# Mutating a nanobody against YcfA-like protein

The target is YcfA-like protein: MSKLSICDSKTMIKILMLLGFKELRQKGSHKFFINDKGLTTVIPVHNEDLTRGLIRKILKDINITIDEYEKLKKSI

The starting nanobody, numbered sequentially along its chain, is: EVQLVESGGGLVQPGRSLTLSCAASGFDVEDYILGWYRQAPGKQRELVAAISGGKTTYADSVKGRFTISRDNAKNSIYLQMNSLRPEDTALYYCAAIEFLSERRYWGQGTQVTVSS

This is the structural model for those sequences.
């Protein structure tokens, strides 16, 4: 089981786009993403890294495993 | 509190048009993403179109044929479906997704059947 590594919001957004997610709305610092399957997630956009708790929540929203996330992160 | 009521479904011939309506109540549209989803028998529910803050997105399978719109005064959204195909046959659901909590509310659905 891969150890969850942290990333910033820009990296997470790139991962979302590789997975077919599109930004639909921004409210304040938060961006809402949706894909063709209708999965959704919200990303806070700051210059800081995302917390591990938030990363786990996002991975659950977009239905990918930690192993898949780590592979995608390395491909960027 | 949050209610979504779909209407406008029916049986239509291929190539024809149909407009779906969804009346929403119990929420401020500014705080929600509104959209249409569909589910054909034996398949997973999929996104058709969504709208928020004047921005729209469409599933690739309907792009150029379907148009989502919103009328804030009537607290309603619409789906204009042109050039209908048998593959568009499905139960169509209106959905409201609360922005930050991401909680989803669904209507009961309206059936669209495209058949000769």

All structures and binding outcomes here are computed predictions, not laboratory measurements.

## Round 1

Does K55->R improve, impair or maintain binding?

Prediction: It likely maintains binding. In the binder's CDR2, lysine and arginine both rest against target L24, and arginine adds a salt bridge to target E23. The added pairing brings no clear benefit, so the starting design remains the parent, the best design so far on which each round builds.

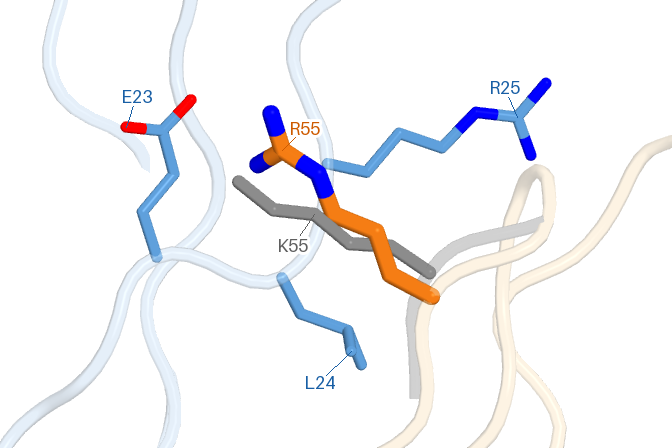
K55->R beside target E23, L24 and R25, with the old side chain gray, the new one orange and target residues blue. These views use one predicted model apiece and draw its polar contacts as dashes; the discussion ignores those that don't recur across predictions.

## Round 2

Suppose E102->D/R104->L were present. Would the nanobody become a poorer binder?

Prediction: Yes, a poorer one. In CDR3, the shorter aspartate keeps the salt bridge to target K57 and stays near the like-charged target D61, but no longer reaches target T41 and V42. Leucine cannot replace arginine's hydrogen bonds to target T40 and the G38 backbone. Either loss could be responsible.

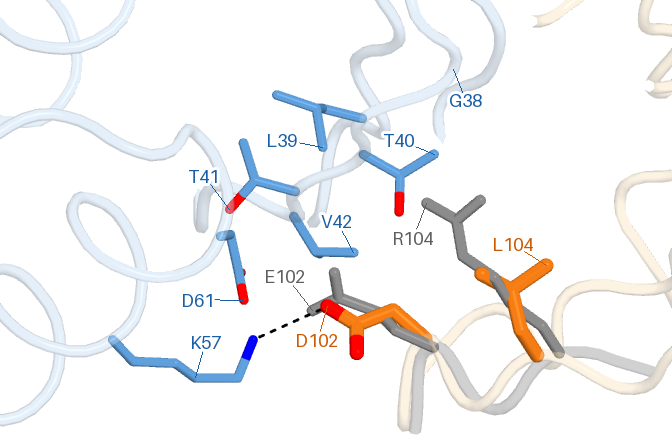
E102->D/R104->L with target G38, T40, T41, V42, K57 and D61.

## Round 3

Is T57->V/E102->Y harmful or helpful to the complex?

Prediction: Harmful. Binder position 57 trades its contact with target L24 for one with target I34. Tyrosine lies against target T41, V42 and K57 and hydrogen-bonds to the V42 backbone, but gives up glutamate's salt bridge to K57. That loss may matter, though the mutations cannot be judged separately.

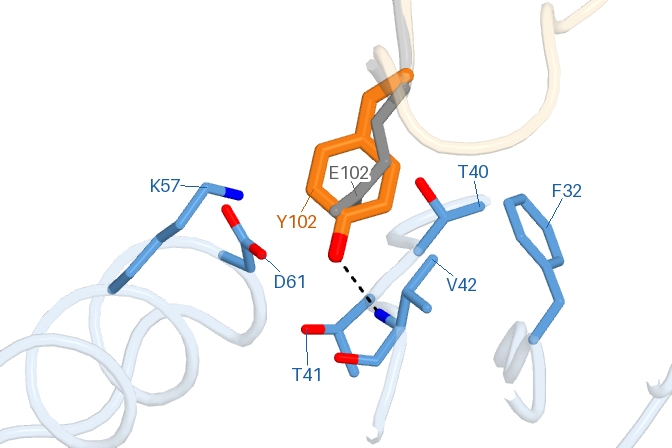
E102->Y with target T41, V42, K57 and D61.

## Round 4

Would you expect F99->D to improve, impair or maintain binding?

Prediction: It likely impairs binding. This CDR3 phenylalanine nestles among target R25, Q26, K27, H30 and F32. Aspartate forms salt bridges with R25 and K27 but leaves Q26 and H30, while binder I97 loses target F32. The patch seems to value a broad ring above a complementary charge.

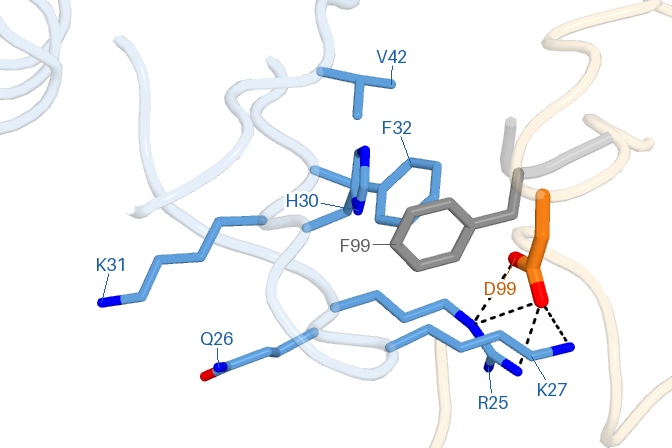
F99->D among target R25, Q26, K27, H30 and F32.

## Round 5

With Y58->N/F99->K, would the nanobody bind less well?

Prediction: Yes, far less well. In the parent, binder Y58 only grazes target D36, whereas F99 is deeply engaged. The mutant cannot be placed reliably on the target, so its contacts are unknown. Replacing the ring with a positive charge beside target R25 and K27 is a plausible cause.

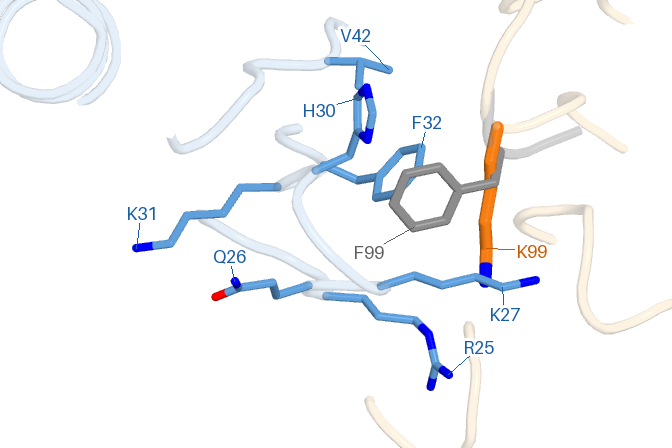
F99->K with target R25, K27, H30 and F32.

## Round 6

Does E30->Y/Y58->H harm or help the complex?

Prediction: It helps. In CDR1, glutamate's salt bridge to target R25 gives way to a hydrogen bond from the binder backbone, and the tyrosine leans on target K27. Histidine at binder position 58 only brushes target K22 and D36. A ring against lysine's long hydrocarbon stem may explain the gain, but neither mutation is tested alone. Both enter the parent.

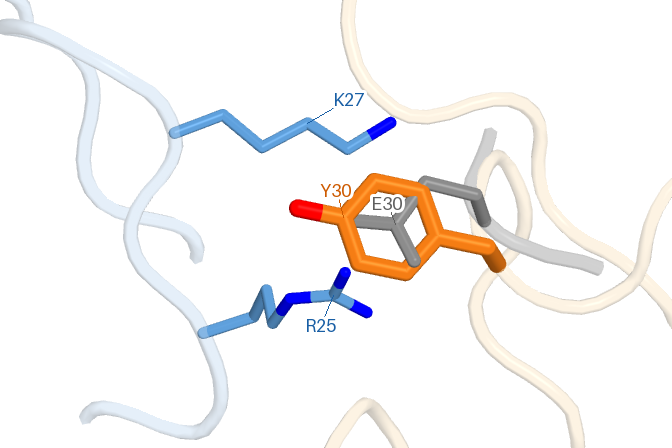
E30->Y beside target R25 and K27.

## Round 7

Is binding improved, impaired or maintained by A50->F/F99->T?

Prediction: Likely impaired, and severely, with no dependable bound arrangement. The parent's A50, in CDR2, sits just within reach of target L24 and I34, where phenylalanine may not fit. Threonine also probably covers much less of the target surface around H30 and F32 than binder F99 does.

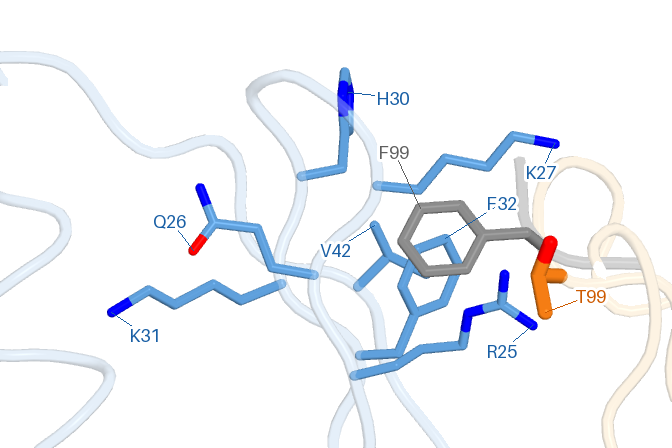
F99->T with target R25, K27, H30 and F32.

## Round 8

Suppose the parent carried I33->Y/A59->K. Would it be a poorer binder?

Prediction: Yes, a much poorer one. Before the change, binder I33 in CDR1 touches target F32, and binder A59 in CDR2 touches target D36. Afterward, no convincing complex emerges. Both replacements are larger, so crowding at either site is possible.

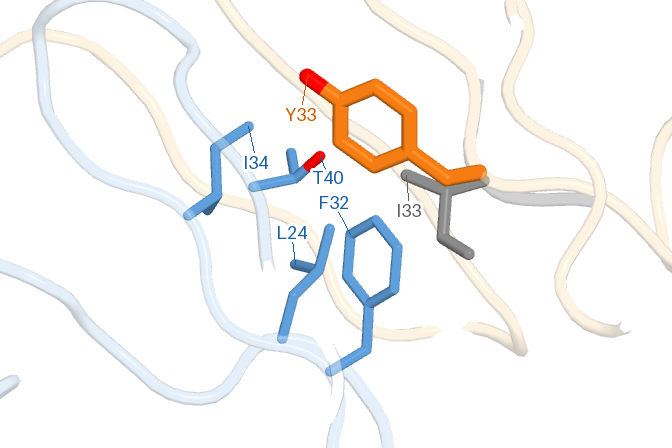
I33->Y with target L24, F32, I34 and T40.

## Round 9

Is L100->A helpful or harmful to the complex?

Prediction: Neither; it is roughly neutral. Trimming this CDR3 leucine removes its contact with target H30, and binder Y37 loses its hydrogen bond to the target G38 backbone. The leucine appears dispensable, but with nothing gained, the parent keeps it.

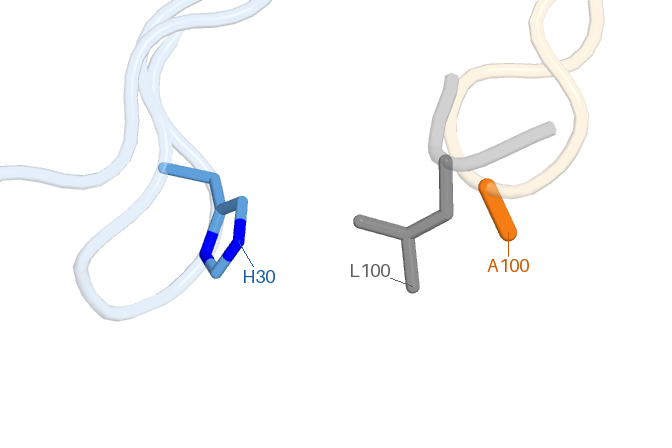
L100->A beside target H30.

## Round 10

Does Y30->Q/K55->L strengthen, weaken or preserve binding?

Prediction: It likely weakens binding. Glutamine barely reaches target R25, losing both the backbone hydrogen bond to it and tyrosine's contact with target K27. Leucine meets target L24 just as lysine does, and binder F99 slips off target Q26. The contacts point toward position 30 without proving it responsible.

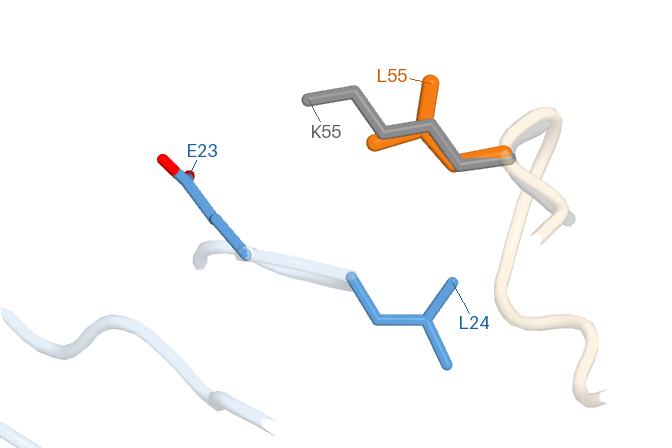
K55->L beside target E23 and L24.

## Round 11

If A59->L were present, would binding be poorer?

Prediction: Yes, poorer. Leucine touches target D36 as alanine does, but hydrogen bonds disappear from binder Y37 to the target G38 backbone and from the binder D60 backbone to target D36. The extra bulk may nudge this target loop away from the nanobody framework.

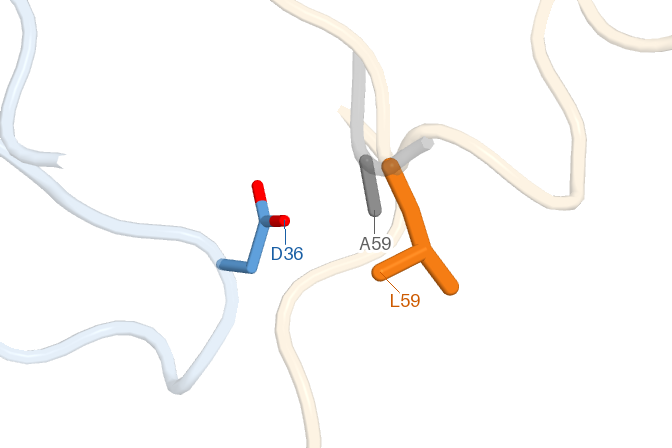
A59->L beside target D36.

## Round 12

Is R104->K harmful or helpful to the complex?

Prediction: Helpful. Lysine keeps the hydrogen bond to target T40, though it gives up arginine's packing there and its bond to the target G38 backbone. Meanwhile, binder E102 gains hydrogen bonds to target T40 and the T41 backbone, and settles against T41. The slimmer side chain may let its neighbor fit more closely. K104 joins the parent.

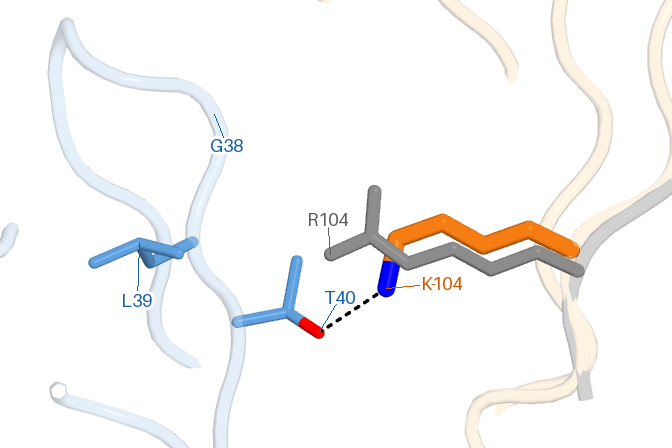
R104->K with target G38, L39 and T40.

## Round 13

Should T56->V/I97->W improve, impair or maintain binding?

Prediction: It likely impairs binding greatly. Binder position 56 skims target L24 with either residue. In CDR3, tryptophan extends isoleucine's contact with target F32 to I34 and T40, but binder E102 loses its hydrogen bonds to target T40 and T41. The large ring may displace the loop.

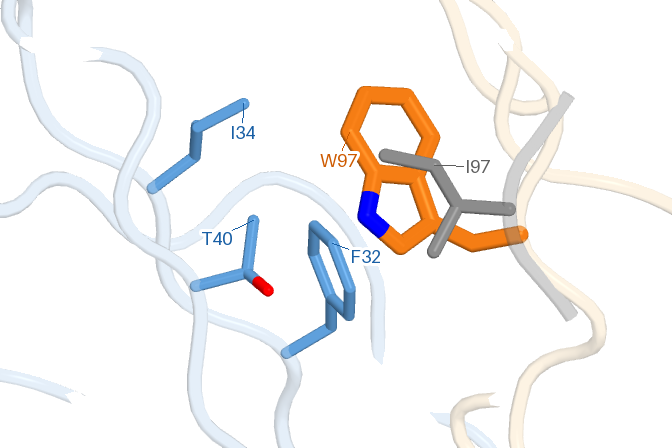
I97->W with target F32, I34 and T40.

## Round 14

Suppose I97->Y were the only mutation. Would the parent become a poorer binder?

Prediction: Yes, far poorer. Tyrosine retains target F32 and adds T40, yet binder Y37 loses its hydrogen bond to target G38, and binder A59 and F99 part from target D36 and Q26, respectively. Together with the tryptophan result, this suggests that a large aromatic here disturbs the wider fit.

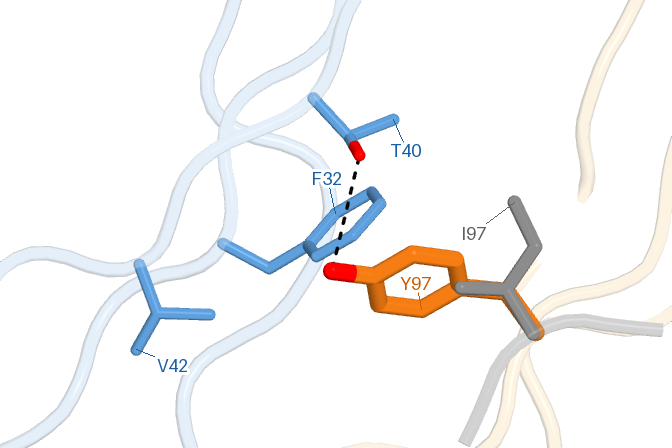
I97->Y with target F32, T40 and V42.

## Round 15

Does T57->V/E102->Q help or harm the complex?

Prediction: It helps. Valine keeps target L24 and adds K22, to which the binder H58 backbone now hydrogen-bonds. Glutamine replaces the salt bridge to target K57 and the repulsion from target D61 with hydrogen bonds to both. It also bonds to the side chain and backbone of target T40, which binder K104 releases.

An amide both donates and accepts hydrogen bonds, which plausibly suits this mixed-charge site. The same valine fares worse with Y102 in round 3, hinting that glutamine matters, although the parent differs. Both mutations are carried forward.

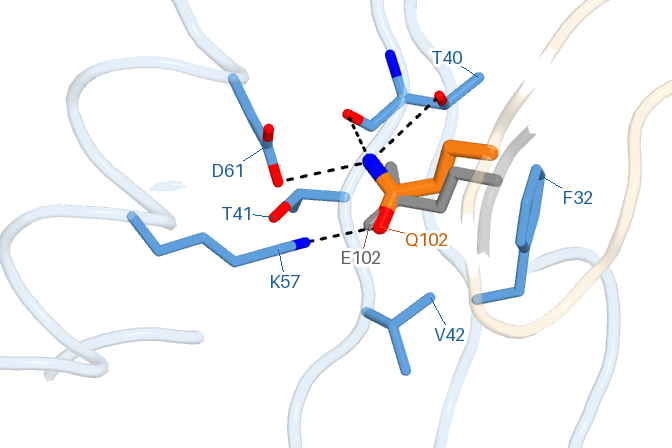
E102->Q with target T40, T41, V42, K57 and D61.

## Round 16

Will Y30->F/F99->L improve, impair or maintain binding?

Prediction: It likely impairs binding. Binder F30 keeps its backbone bond to target R25, but its ring moves from target K27 to R25. Leucine holds target R25 and F32 while losing K27 and H30, and binder I33 and I97 both come away from target F32. Reduced coverage at position 99 is again a possible cause.

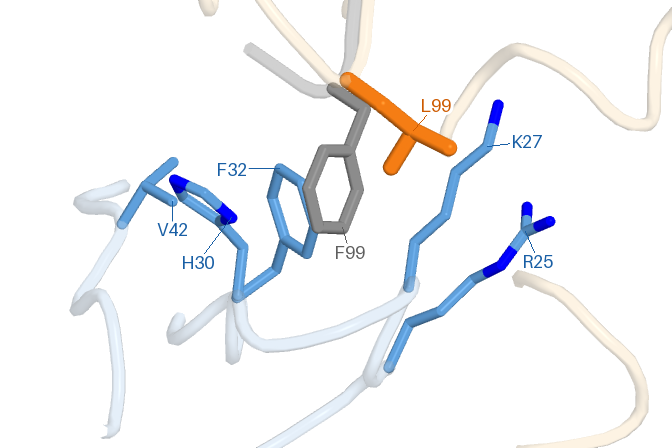
F99->L with target R25, K27, H30 and F32.

## Round 17

With Y32->E/A50->T in place, would the nanobody be a poorer binder?

Prediction: Yes, a poorer one. Binder position 32 stays at the fringe of target R25, while threonine presses more closely than alanine on target L24 and I34. Binder D31 gains polar contacts with target R25 and K27, but binder Y37 and A59 lose target G38 and D36. Those losses may outweigh the gains.

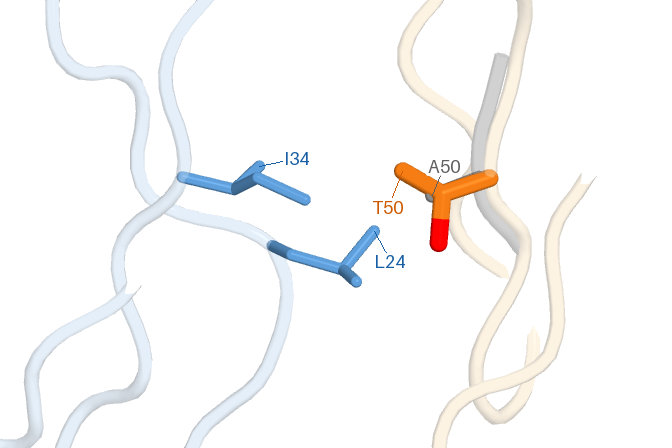
A50->T beside target L24 and I34.

## Round 18

Is S52->Q/V57->Y harmful or helpful to the complex?

Prediction: Very harmful. Glutamine still touches target R25 but lacks serine's hydrogen bond to it. Tyrosine reaches target I34, N35 and D36, yet neither new residue contacts target L24. Target K22 also loses its hydrogen bond with binder H58 and its salt bridge with binder D60. Larger side chains seem to unseat CDR2.

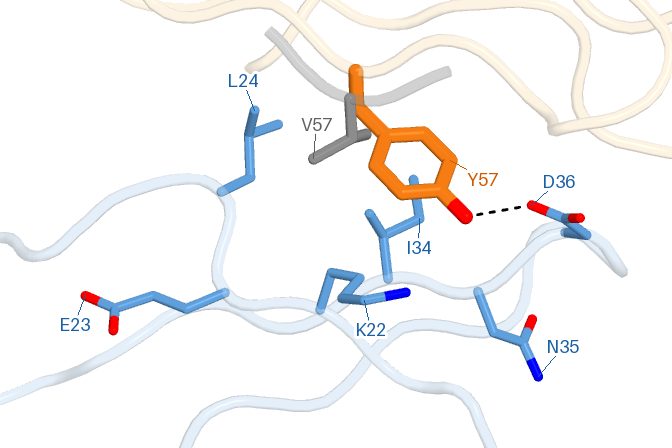
V57->Y with target K22, L24, I34, N35 and D36.

## Round 19

Does Y30->F/A50->R improve, impair or maintain binding?

Prediction: It likely impairs binding severely, leaving no trustworthy placement from which to read contacts. In the parent, Y30 lies on target K27 and A50 lightly meets target L24 and I34. Since F30 still permits a modelled complex in round 16, suspicion falls on the long, charged arginine facing those hydrophobic residues.

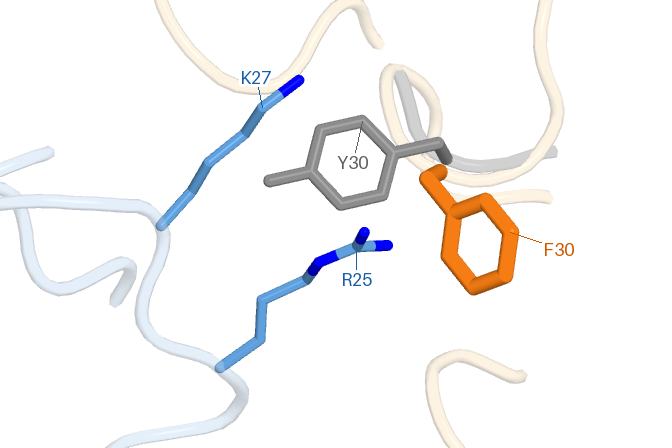
Y30->F with target R25 and K27.

## Which design comes out best?

The parent from round 15 does. It carries E30->Y/T57->V/Y58->H/E102->Q/R104->K, has a confidently modelled interface and is predicted to bind far better than the starting nanobody.

Its sequence is: EVQLVESGGGLVQPGRSLTLSCAASGFDVYDYILGWYRQAPGKQRELVAAISGGKTVHADSVKGRFTISRDNAKNSIYLQMNSLRPEDTALYYCAAIEFLSQRKYWGQGTQVTVSS

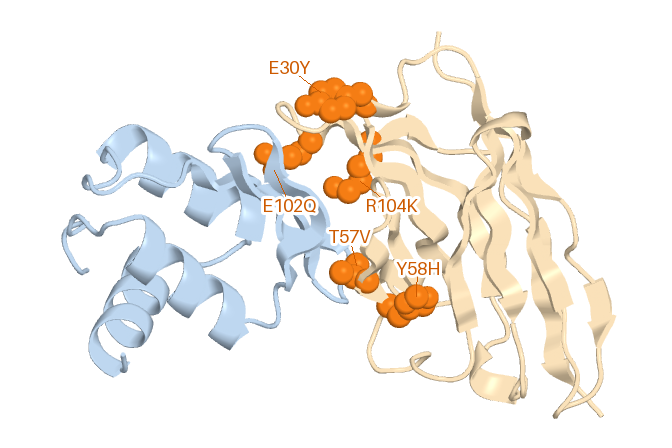
The final complex, with the target pale blue, the binder pale orange and side chains that differ from the start as orange spheres.

## What does this target want from a binder?

The predictions favor a hydrophobic center, with binder F99 spanning target R25, K27, H30 and F32, and the aliphatic I33 and I97 also meeting F32. Nearby, they favor tyrosine at binder position 30 against target K27. In CDR2, compact residues fare best: A50, S52 and V57 around target L24, and A59 beside target D36. In CDR3, they favor a neutral amide at 102 between target K57 and D61, and lysine at 104. Several of these preferences rest on paired mutations, and those at 59, 97, 99 and 104 have direct support from single ones.

Binder positions 55 and 100 tolerate arginine and alanine, respectively. The predictions argue against removing the F99 ring, putting large aromatics at 97, or adding bulk at 59 and probably at 33, 50, 52 and 57. A new salt bridge or a wider local contact is not enough in itself, and designs that gain one often lose their modelled hold elsewhere, as where the framework meets target D36 and G38.